Student: What is the target, and where does the binder sit on it?

Tutor: It is a TlpA family protein disulfide reductase from Maribacter litopenaei, possibly just one domain. The site combines residues near the start of the chain with hydrophobic strand residues, a short helix and nearby loops.

Student: Here is the target sequence: MTWEENGERKSLSSLSGASKYLLIFWSSTCSHCLNEIPGLYDELKNIKDTEVLAVGLEDGLENWKKTIPRLADFHHAIALEKWDSPYVQTFAIQQTPTYFILDENKRILDRPESAEKVLEYLKKH

And here is the starting design, a 73-residue minibinder: DFNKYLNLEEFREPSDLKRFLEERVREFKKRGVSKKERERYLERQYEVLDFLFGISKEEFDRVLSSAYKKFGL

Folding the sequences together gives this model.
Amino acid sequence: MTWEENGERKSLSSLSGASKYLLIFWSSTCSHCLNEIPGLYDELKNIKDTEVLAVGLEDGLENWKKTIPRLADFHHAIALEKWDSPYVQTFAIQQTPTYFILDENKRILDRPESAEKVLEYLKKH
Amino acid sequence: DFNKYLNLEEFREPSDLKRFLEERVREFKKRGVSKKERERYLERQYEVLDFLFGISKEEFDRVLSSAYKKFGL
Repeated sequence: MTWEENGERKSLSSLSGASKYLLIFWSSTCSHCLNEIPGLYDELKNIKDTEVLAVGLEDGLENWKKTIPRLADFHHAIALEKWDSPYVQTFAIQQTPTYFILDENKRILDRPESAEKVLEYLKKH
Repeated sequence: DFNKYLNLEEFREPSDLKRFLEERVREFKKRGVSKKERERYLERQYEVLDFLFGISKEEFDRVLSSAYKKFGL
């Protein structure tokens, strides 16, 4: 996985200052992702105190680089092994998009099934 | 293939690295896991641990080397 911001390597544990974190596993070649995530991105501007990390499961850089400017406020990381990526086993990812809501200590609070359920959770908690 | 999952409930912070690697190295020796399989598995686990905790390759390799010595690999 590659995750650098301003030449600095990042990790999930290095994110701080928010009460919740949204972890998104997606792909720039996944139609469900492209149908669901841009709307989620726009709605998240009304949700405070939540930071987002989007991890692209990709087999090339080109589509991902073209897509992430639409999601510029998210943190972005890329896993170039796509479904062969080790994150698939670790996070038990069966489809994209897959969402995890994390607390301030990065423990999993919920695994909502859709962007709608993500927003429902974040507005309620 | 050796593909024992990283259990996120058991690996909560960087200090868990030593226990994690010792458990895997002990299993490598017990099961006779080939060098090629060990290296492939560990490279994949390092990628996840770097993502989660920012563990450096140097630290990972240092702890791994100690685990290899402890179990005679």

Tutor: The binder meets the site with its opening loop and second helix. Every structure and outcome we discuss is computed, and none is measured. Each step is compared with the template, the best design so far, which only an improvement replaces.

Student: What does L52->M do, in the binder's second helix?

Tutor: It is expected to make little difference, so the template stays. Leucine rests on the target's F91 and hydrogen bonds to S13. Methionine, also hydrophobic, keeps F91 and the backbone-to-backbone bond and adds the target's L12, but loses another bond to S13.

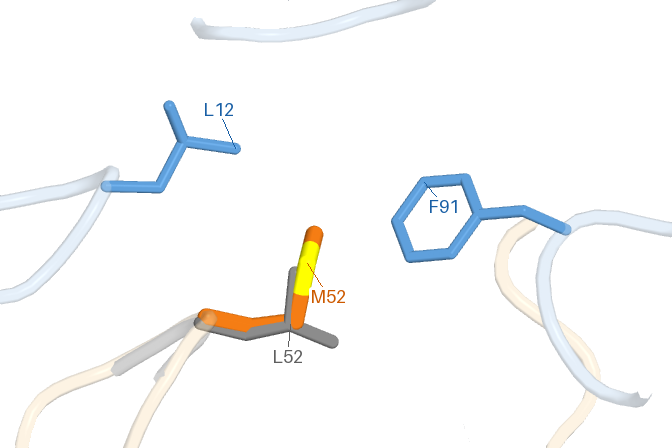
L52->M beside the target's L12 and F91, with the old side chain gray, the new one orange and target residues blue. Only one of the repeated predictions is pictured each time, with dashes for its possible hydrogen bonds; some don't hold up in repeat predictions, and the text doesn't count them.

Student: And L8->F with R44->K?

Tutor: That pair is expected to hurt badly. In the template, L8 lies against the target's T90 and F91, while R44 touches P86 and bonds to the backbone of D84. The variant has no reliable placement. A bulkier ring may crowd the first patch, or lysine may miss the bond.

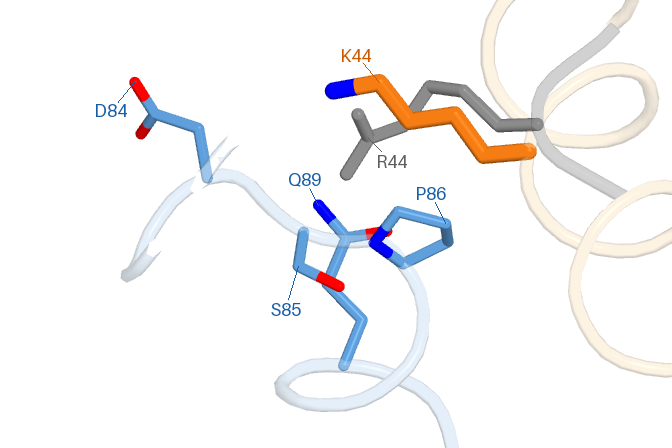
R44->K with the target's D84, S85, P86 and Q89.

Student: How about Y5->L and V48->Q?

Tutor: Expect them to hurt a great deal. Y5 leans on the target's Q89, and V48 nestles among its P86, Y87 and T90. A longer, polar glutamine plausibly fits that snug spot poorly, but the variant's position is uncertain and either mutation could be responsible.

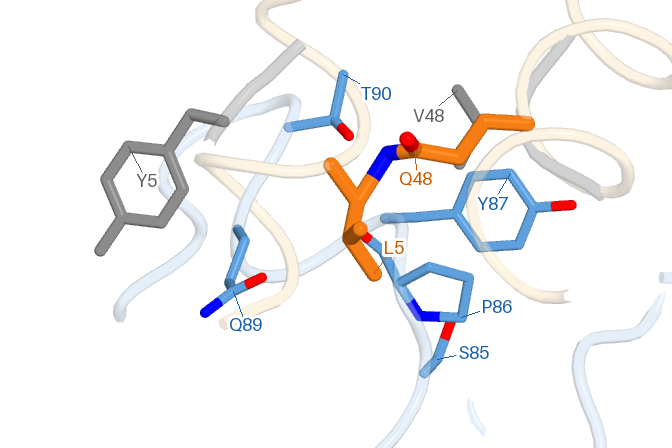
V48->Q and Y5->L, overlaid on the template's pose, near the target's P86, Y87, Q89 and T90.

Student: What happens with F51->R and F53->M?

Tutor: They are expected to hurt severely. F51 sits in a hydrophobic pocket of the target's M1, W3, L53, V55, Y87 and F91, whereas F53 only grazes S11 and S13. No convincing complex emerges. Burying arginine's charge would probably be costly, though F53->M may contribute.

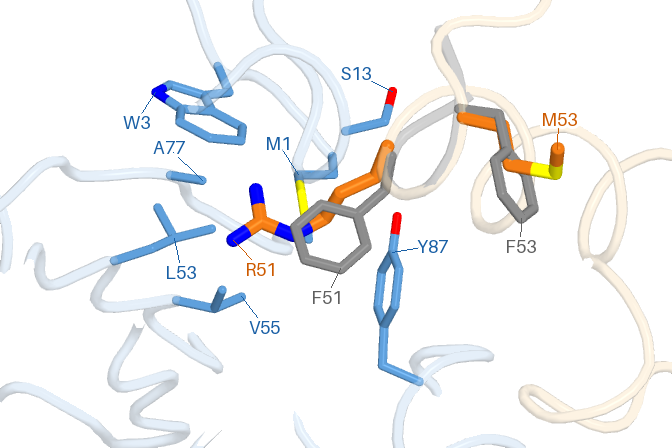
F51->R and F53->M, overlaid on the template's pose, with the target's W3, S13, L53, V55 and Y87.

Student: What about D50->E alone?

Tutor: On this template it is expected to hurt greatly. D50 forms a salt bridge with the target's R9. Glutamate keeps the charge and is only one carbon longer, yet the binder finds no dependable pose. The contacts don't say why.

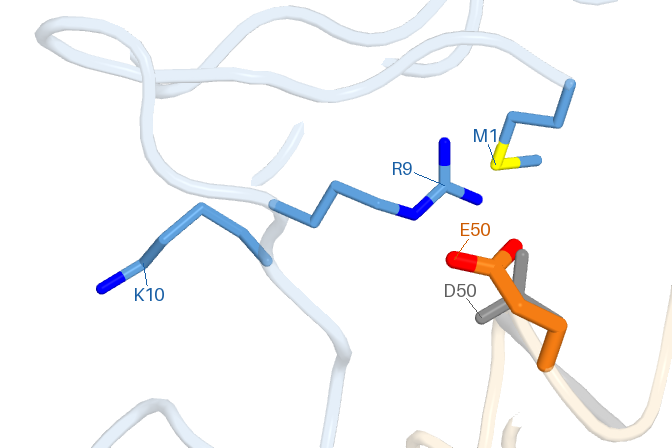
D50->E, overlaid on the template's pose, near the target's M1, R9 and K10.

Student: And F71->Y, in the third helix?

Tutor: This is expected to help, and it joins the template. Neither ring touches the target steadily, so contacts don't explain the gain. The added hydroxyl might affect the binder's own fold.

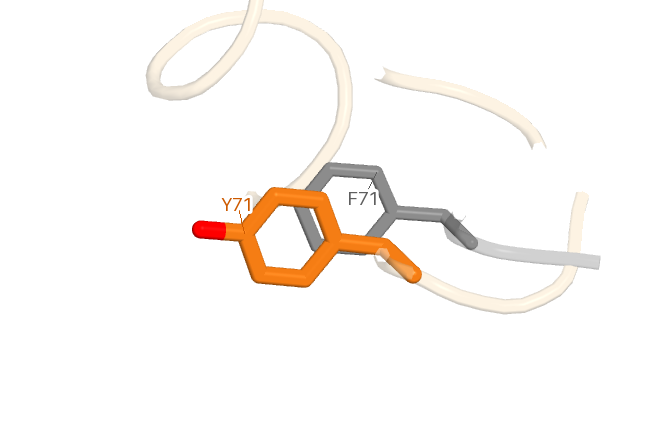
F71->Y, with no target residue close enough to draw.

Student: What do Y5->T and D50->E do together?

Tutor: The pair is expected to hurt heavily. The template has Y5 against the target's Q89 and D50 paired with R9, but the variant cannot be placed with confidence. D50->E fared similarly alone, so this says little about threonine.

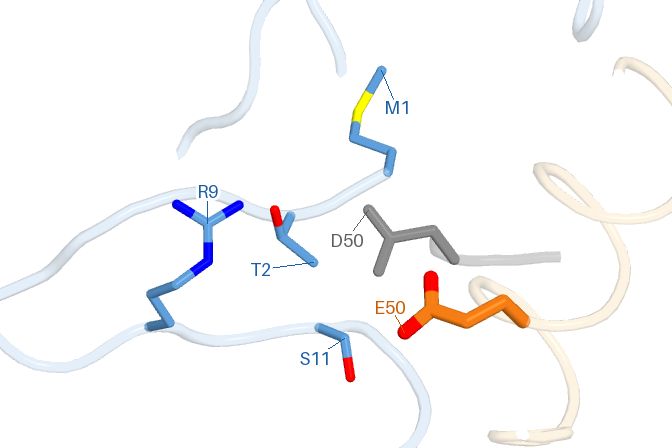
D50->E with the target's M1, T2, R9 and S11.

Student: How do Y5->R and L6->S fare?

Tutor: They too are expected to hurt a lot. The Y5 ring on the target's Q89 becomes a flexible, charged chain, and L6, which brushes T90, becomes small and polar. That might loosen the loop, but there is no trustworthy pose to check.

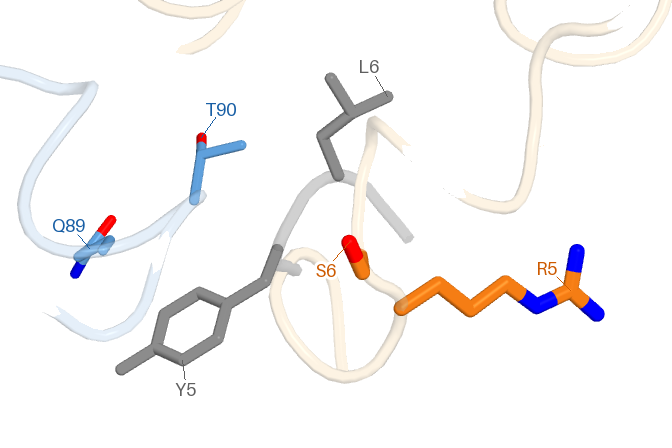
Y5->R and L6->S, overlaid on the template's pose, beside the target's Q89 and T90.

Student: And D50->E alone, now that the template has Y71?

Tutor: It is still expected to hurt greatly. Aspartate pairs with the target's R9, while the glutamate variant again has no settled position. Y71 does not make the swap tolerable.

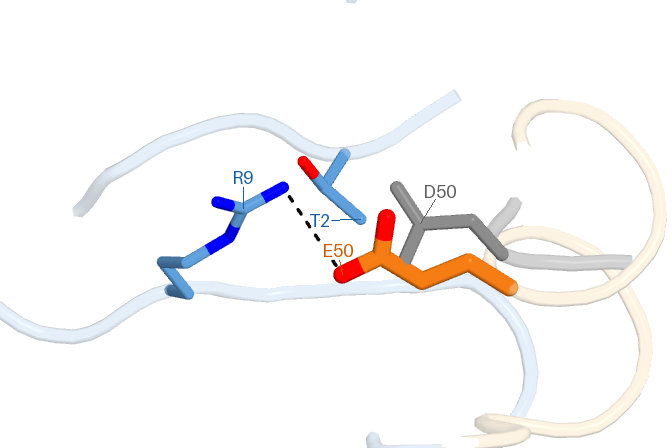
D50->E near the target's T2 and R9.

Student: What about N3->K with F53->M?

Tutor: Expect that to hurt sharply. Binder position 3 has no steady contact before or after, and position 53 keeps its backbone bond to the target's S13. These contacts leave the loss unexplained.

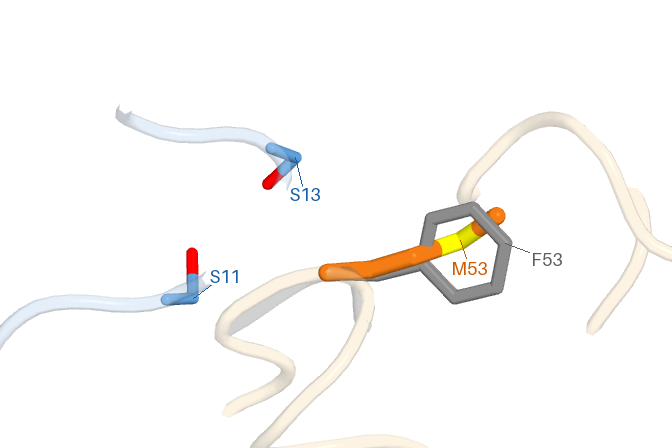
F53->M beside the target's S11 and S13.

Student: And Y5->T with L52->M?

Tutor: Together they are expected to help, and both enter the template. Threonine still touches the target's Q89 and adds a hydrogen bond to it, as does the backbone of the binder's N3. M52 keeps the backbone bond to S13 and gains contact with L12 and F91. A small polar residue may let the loop settle closer. L52->M alone was neutral on an earlier template, which hints at threonine or the combination without separating them.

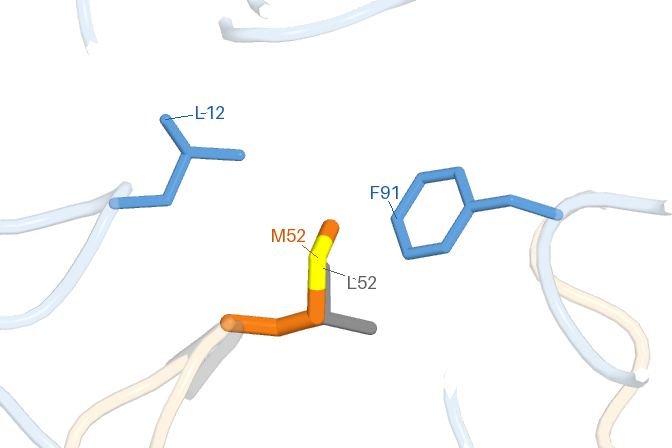
L52->M with the target's L12 and F91.

Student: What does E47->L do?

Tutor: It is expected to hurt badly. E47 lies against the target's M1, P86 and Y87, hydrogen bonding to Y87 and the backbone of M1. Leucine removes a negative charge near the target's E81, but its side chain cannot make those bonds, which probably matter more. The variant's placement is unreliable.

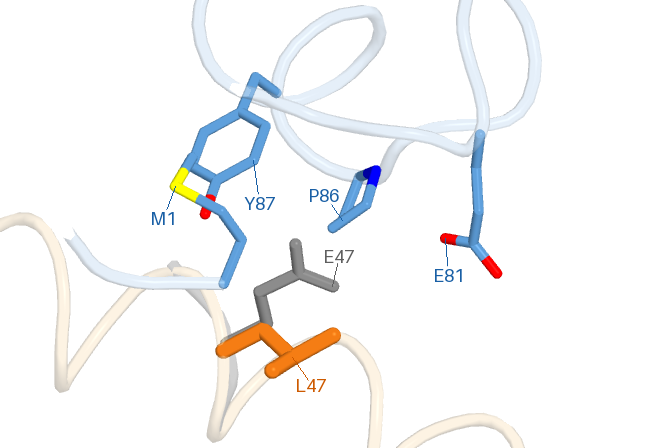
E47->L, overlaid on the template's pose, among the target's M1, E81, P86 and Y87.

Student: How about D50->S and F51->A?

Tutor: These are expected to hurt severely. Serine lacks the charge to pair with the target's R9, and alanine is too small to fill the pocket around W3, L53 and V55. Either could explain why no clear pose appears.

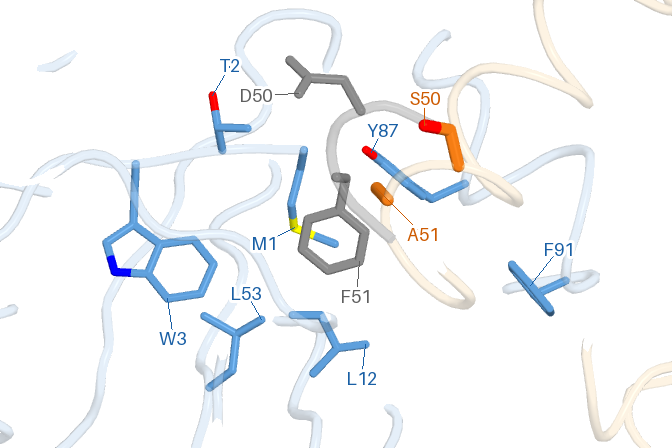
F51->A and D50->S with the target's M1, W3, L53, Y87 and F91.

Student: And E47->L with F53->Q?

Tutor: Again, expect them to hurt greatly. L47 retains only the target's P86, losing the bonds to M1 and Y87, while Q53 skims S11 and S13 as phenylalanine did. This supports the inference that glutamate's hydrogen bonds matter, since E47->L fared as poorly alone.

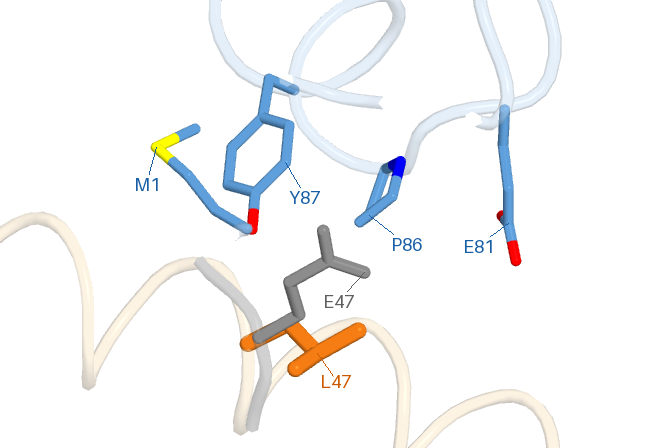
E47->L with the target's M1, E81, P86 and Y87.

Student: What about D50->E with S66->E?

Tutor: This pair is expected to help, and the template takes both. E50 keeps the salt bridge to the target's R9, and position 66, in the third helix, has no steady contact either way. The contacts don't explain the reversal for D50->E. It may depend on E66, or on the T5 and M52 now present.

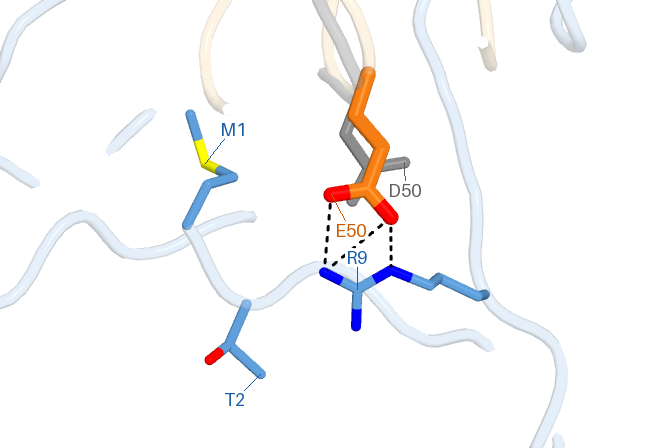
D50->E beside the target's M1, T2 and R9.

Student: What follows from N3->S and T5->D?

Tutor: They are expected to hurt, though more moderately. D5 still bonds to the target's Q89, but S3 hardly reaches it, where N3 bonded through both backbone and side chain. Elsewhere, E50 gains contacts with the target's M1 and T2, E47 bonds differently to M1, and M52 and F53 lose their backbone bonds to S13. The binder seems to shift.

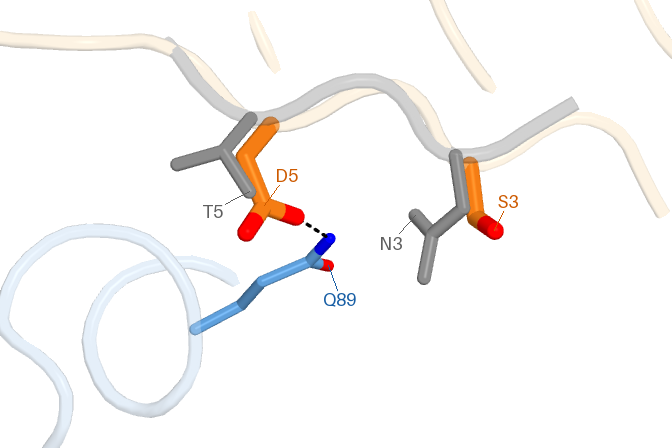
T5->D and N3->S next to the target's Q89.

Student: And T5->Y with F53->Y?

Tutor: The expectation is that they hurt a great deal. Y5 touches the target's Q89 without threonine's hydrogen bond, and Y53 loses the backbone bond to S13. The binder's N3 also loses its backbone bond to Q89, and F51 leaves the target's W3. This fits a preference for threonine, though Y53 may share the blame.

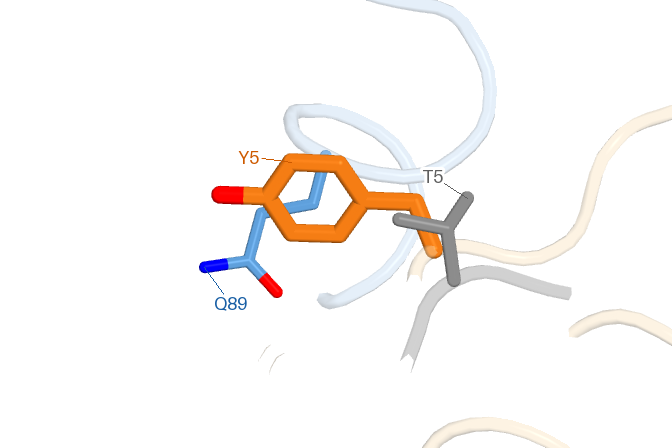
T5->Y beside the target's Q89.

Student: How do L8->F and F51->Y do?

Tutor: They are expected to hurt heavily. L8 covers the target's T90 and F91, and F51 fills the pocket. Tyrosine could push a hydroxyl among nonpolar side chains, but the pose is uncertain, and L8->F was part of another large loss.

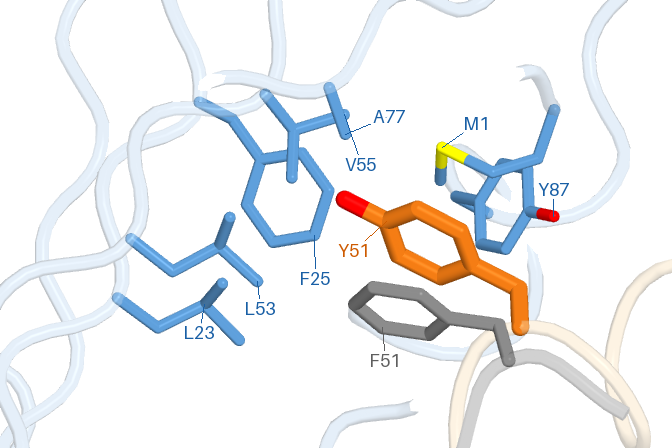
F51->Y, overlaid on the template's pose, among the target's L23, F25, L53, V55 and Y87.

Student: What about T5->H with G54->Y?

Tutor: Expect these to hurt badly as well. T5 bonds to the target's Q89, and G54, in the loop after the second helix, passes lightly over S11 and S13. Histidine may disturb the bond, or tyrosine may crowd the turn. With no credible pose, both are guesses.

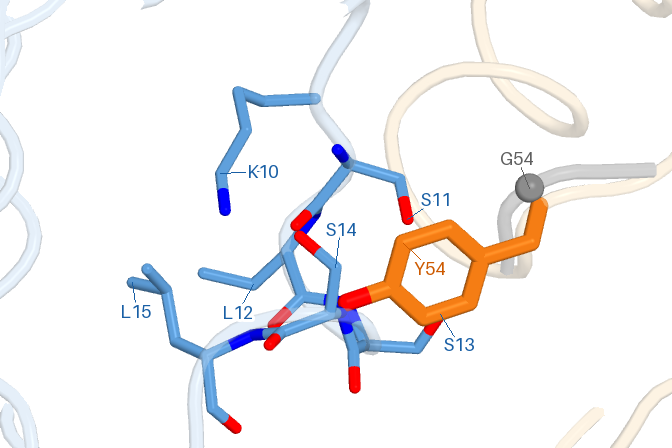
G54->Y, overlaid on the template's pose, near the target's S11, L12 and S13.

Student: Which design comes out best, then?

Tutor: The one carrying Y5->T, D50->E, L52->M, S66->E and F71->Y. It is predicted to be far better than the start, with a confidently modelled interface. Its sequence is: DFNKTLNLEEFREPSDLKRFLEERVREFKKRGVSKKERERYLERQYEVLEFMFGISKEEFDRVLSEAYKKYGL

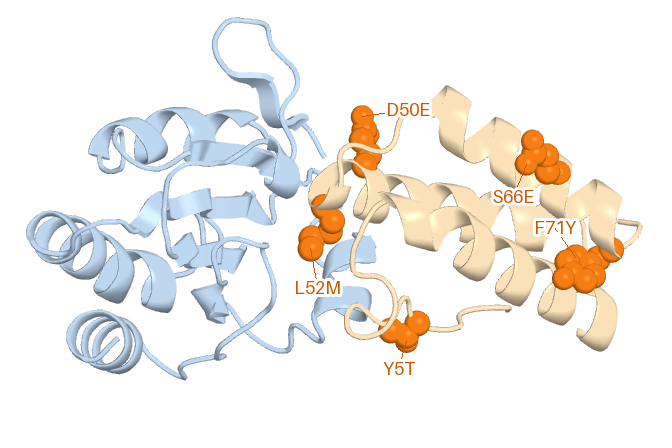
The final complex, with the target pale blue, the binder pale orange and side chains that differ from the start as orange spheres.

Student: So what does this target want from a binder?

Tutor: The predictions favor a hydrophobic core with polar anchors around it. On the binder, that means phenylalanine at 51 for the pocket, with V48, L8 and M52 covering the target's P86, Y87, T90, F91 and L12. Glutamate at 47 bonds to the target's M1 and Y87, and arginine at 44 to the D84 backbone. An acid at 50 pairs with R9, its preferred length depending on the rest of the binder. N3 and a small, polar T5 hold the target's Q89, while the backbone at 52 and 53 holds S13. Y71 and E66 come with gains that contacts don't explain.

The predictions argue against leucine at 47. Less certainly, because those mutations came in pairs, they disfavor charged, tiny or hydroxyl-bearing residues at 51, glutamine at 48, larger residues at 5, 8 or 54, and replacing N3, R44 or F53.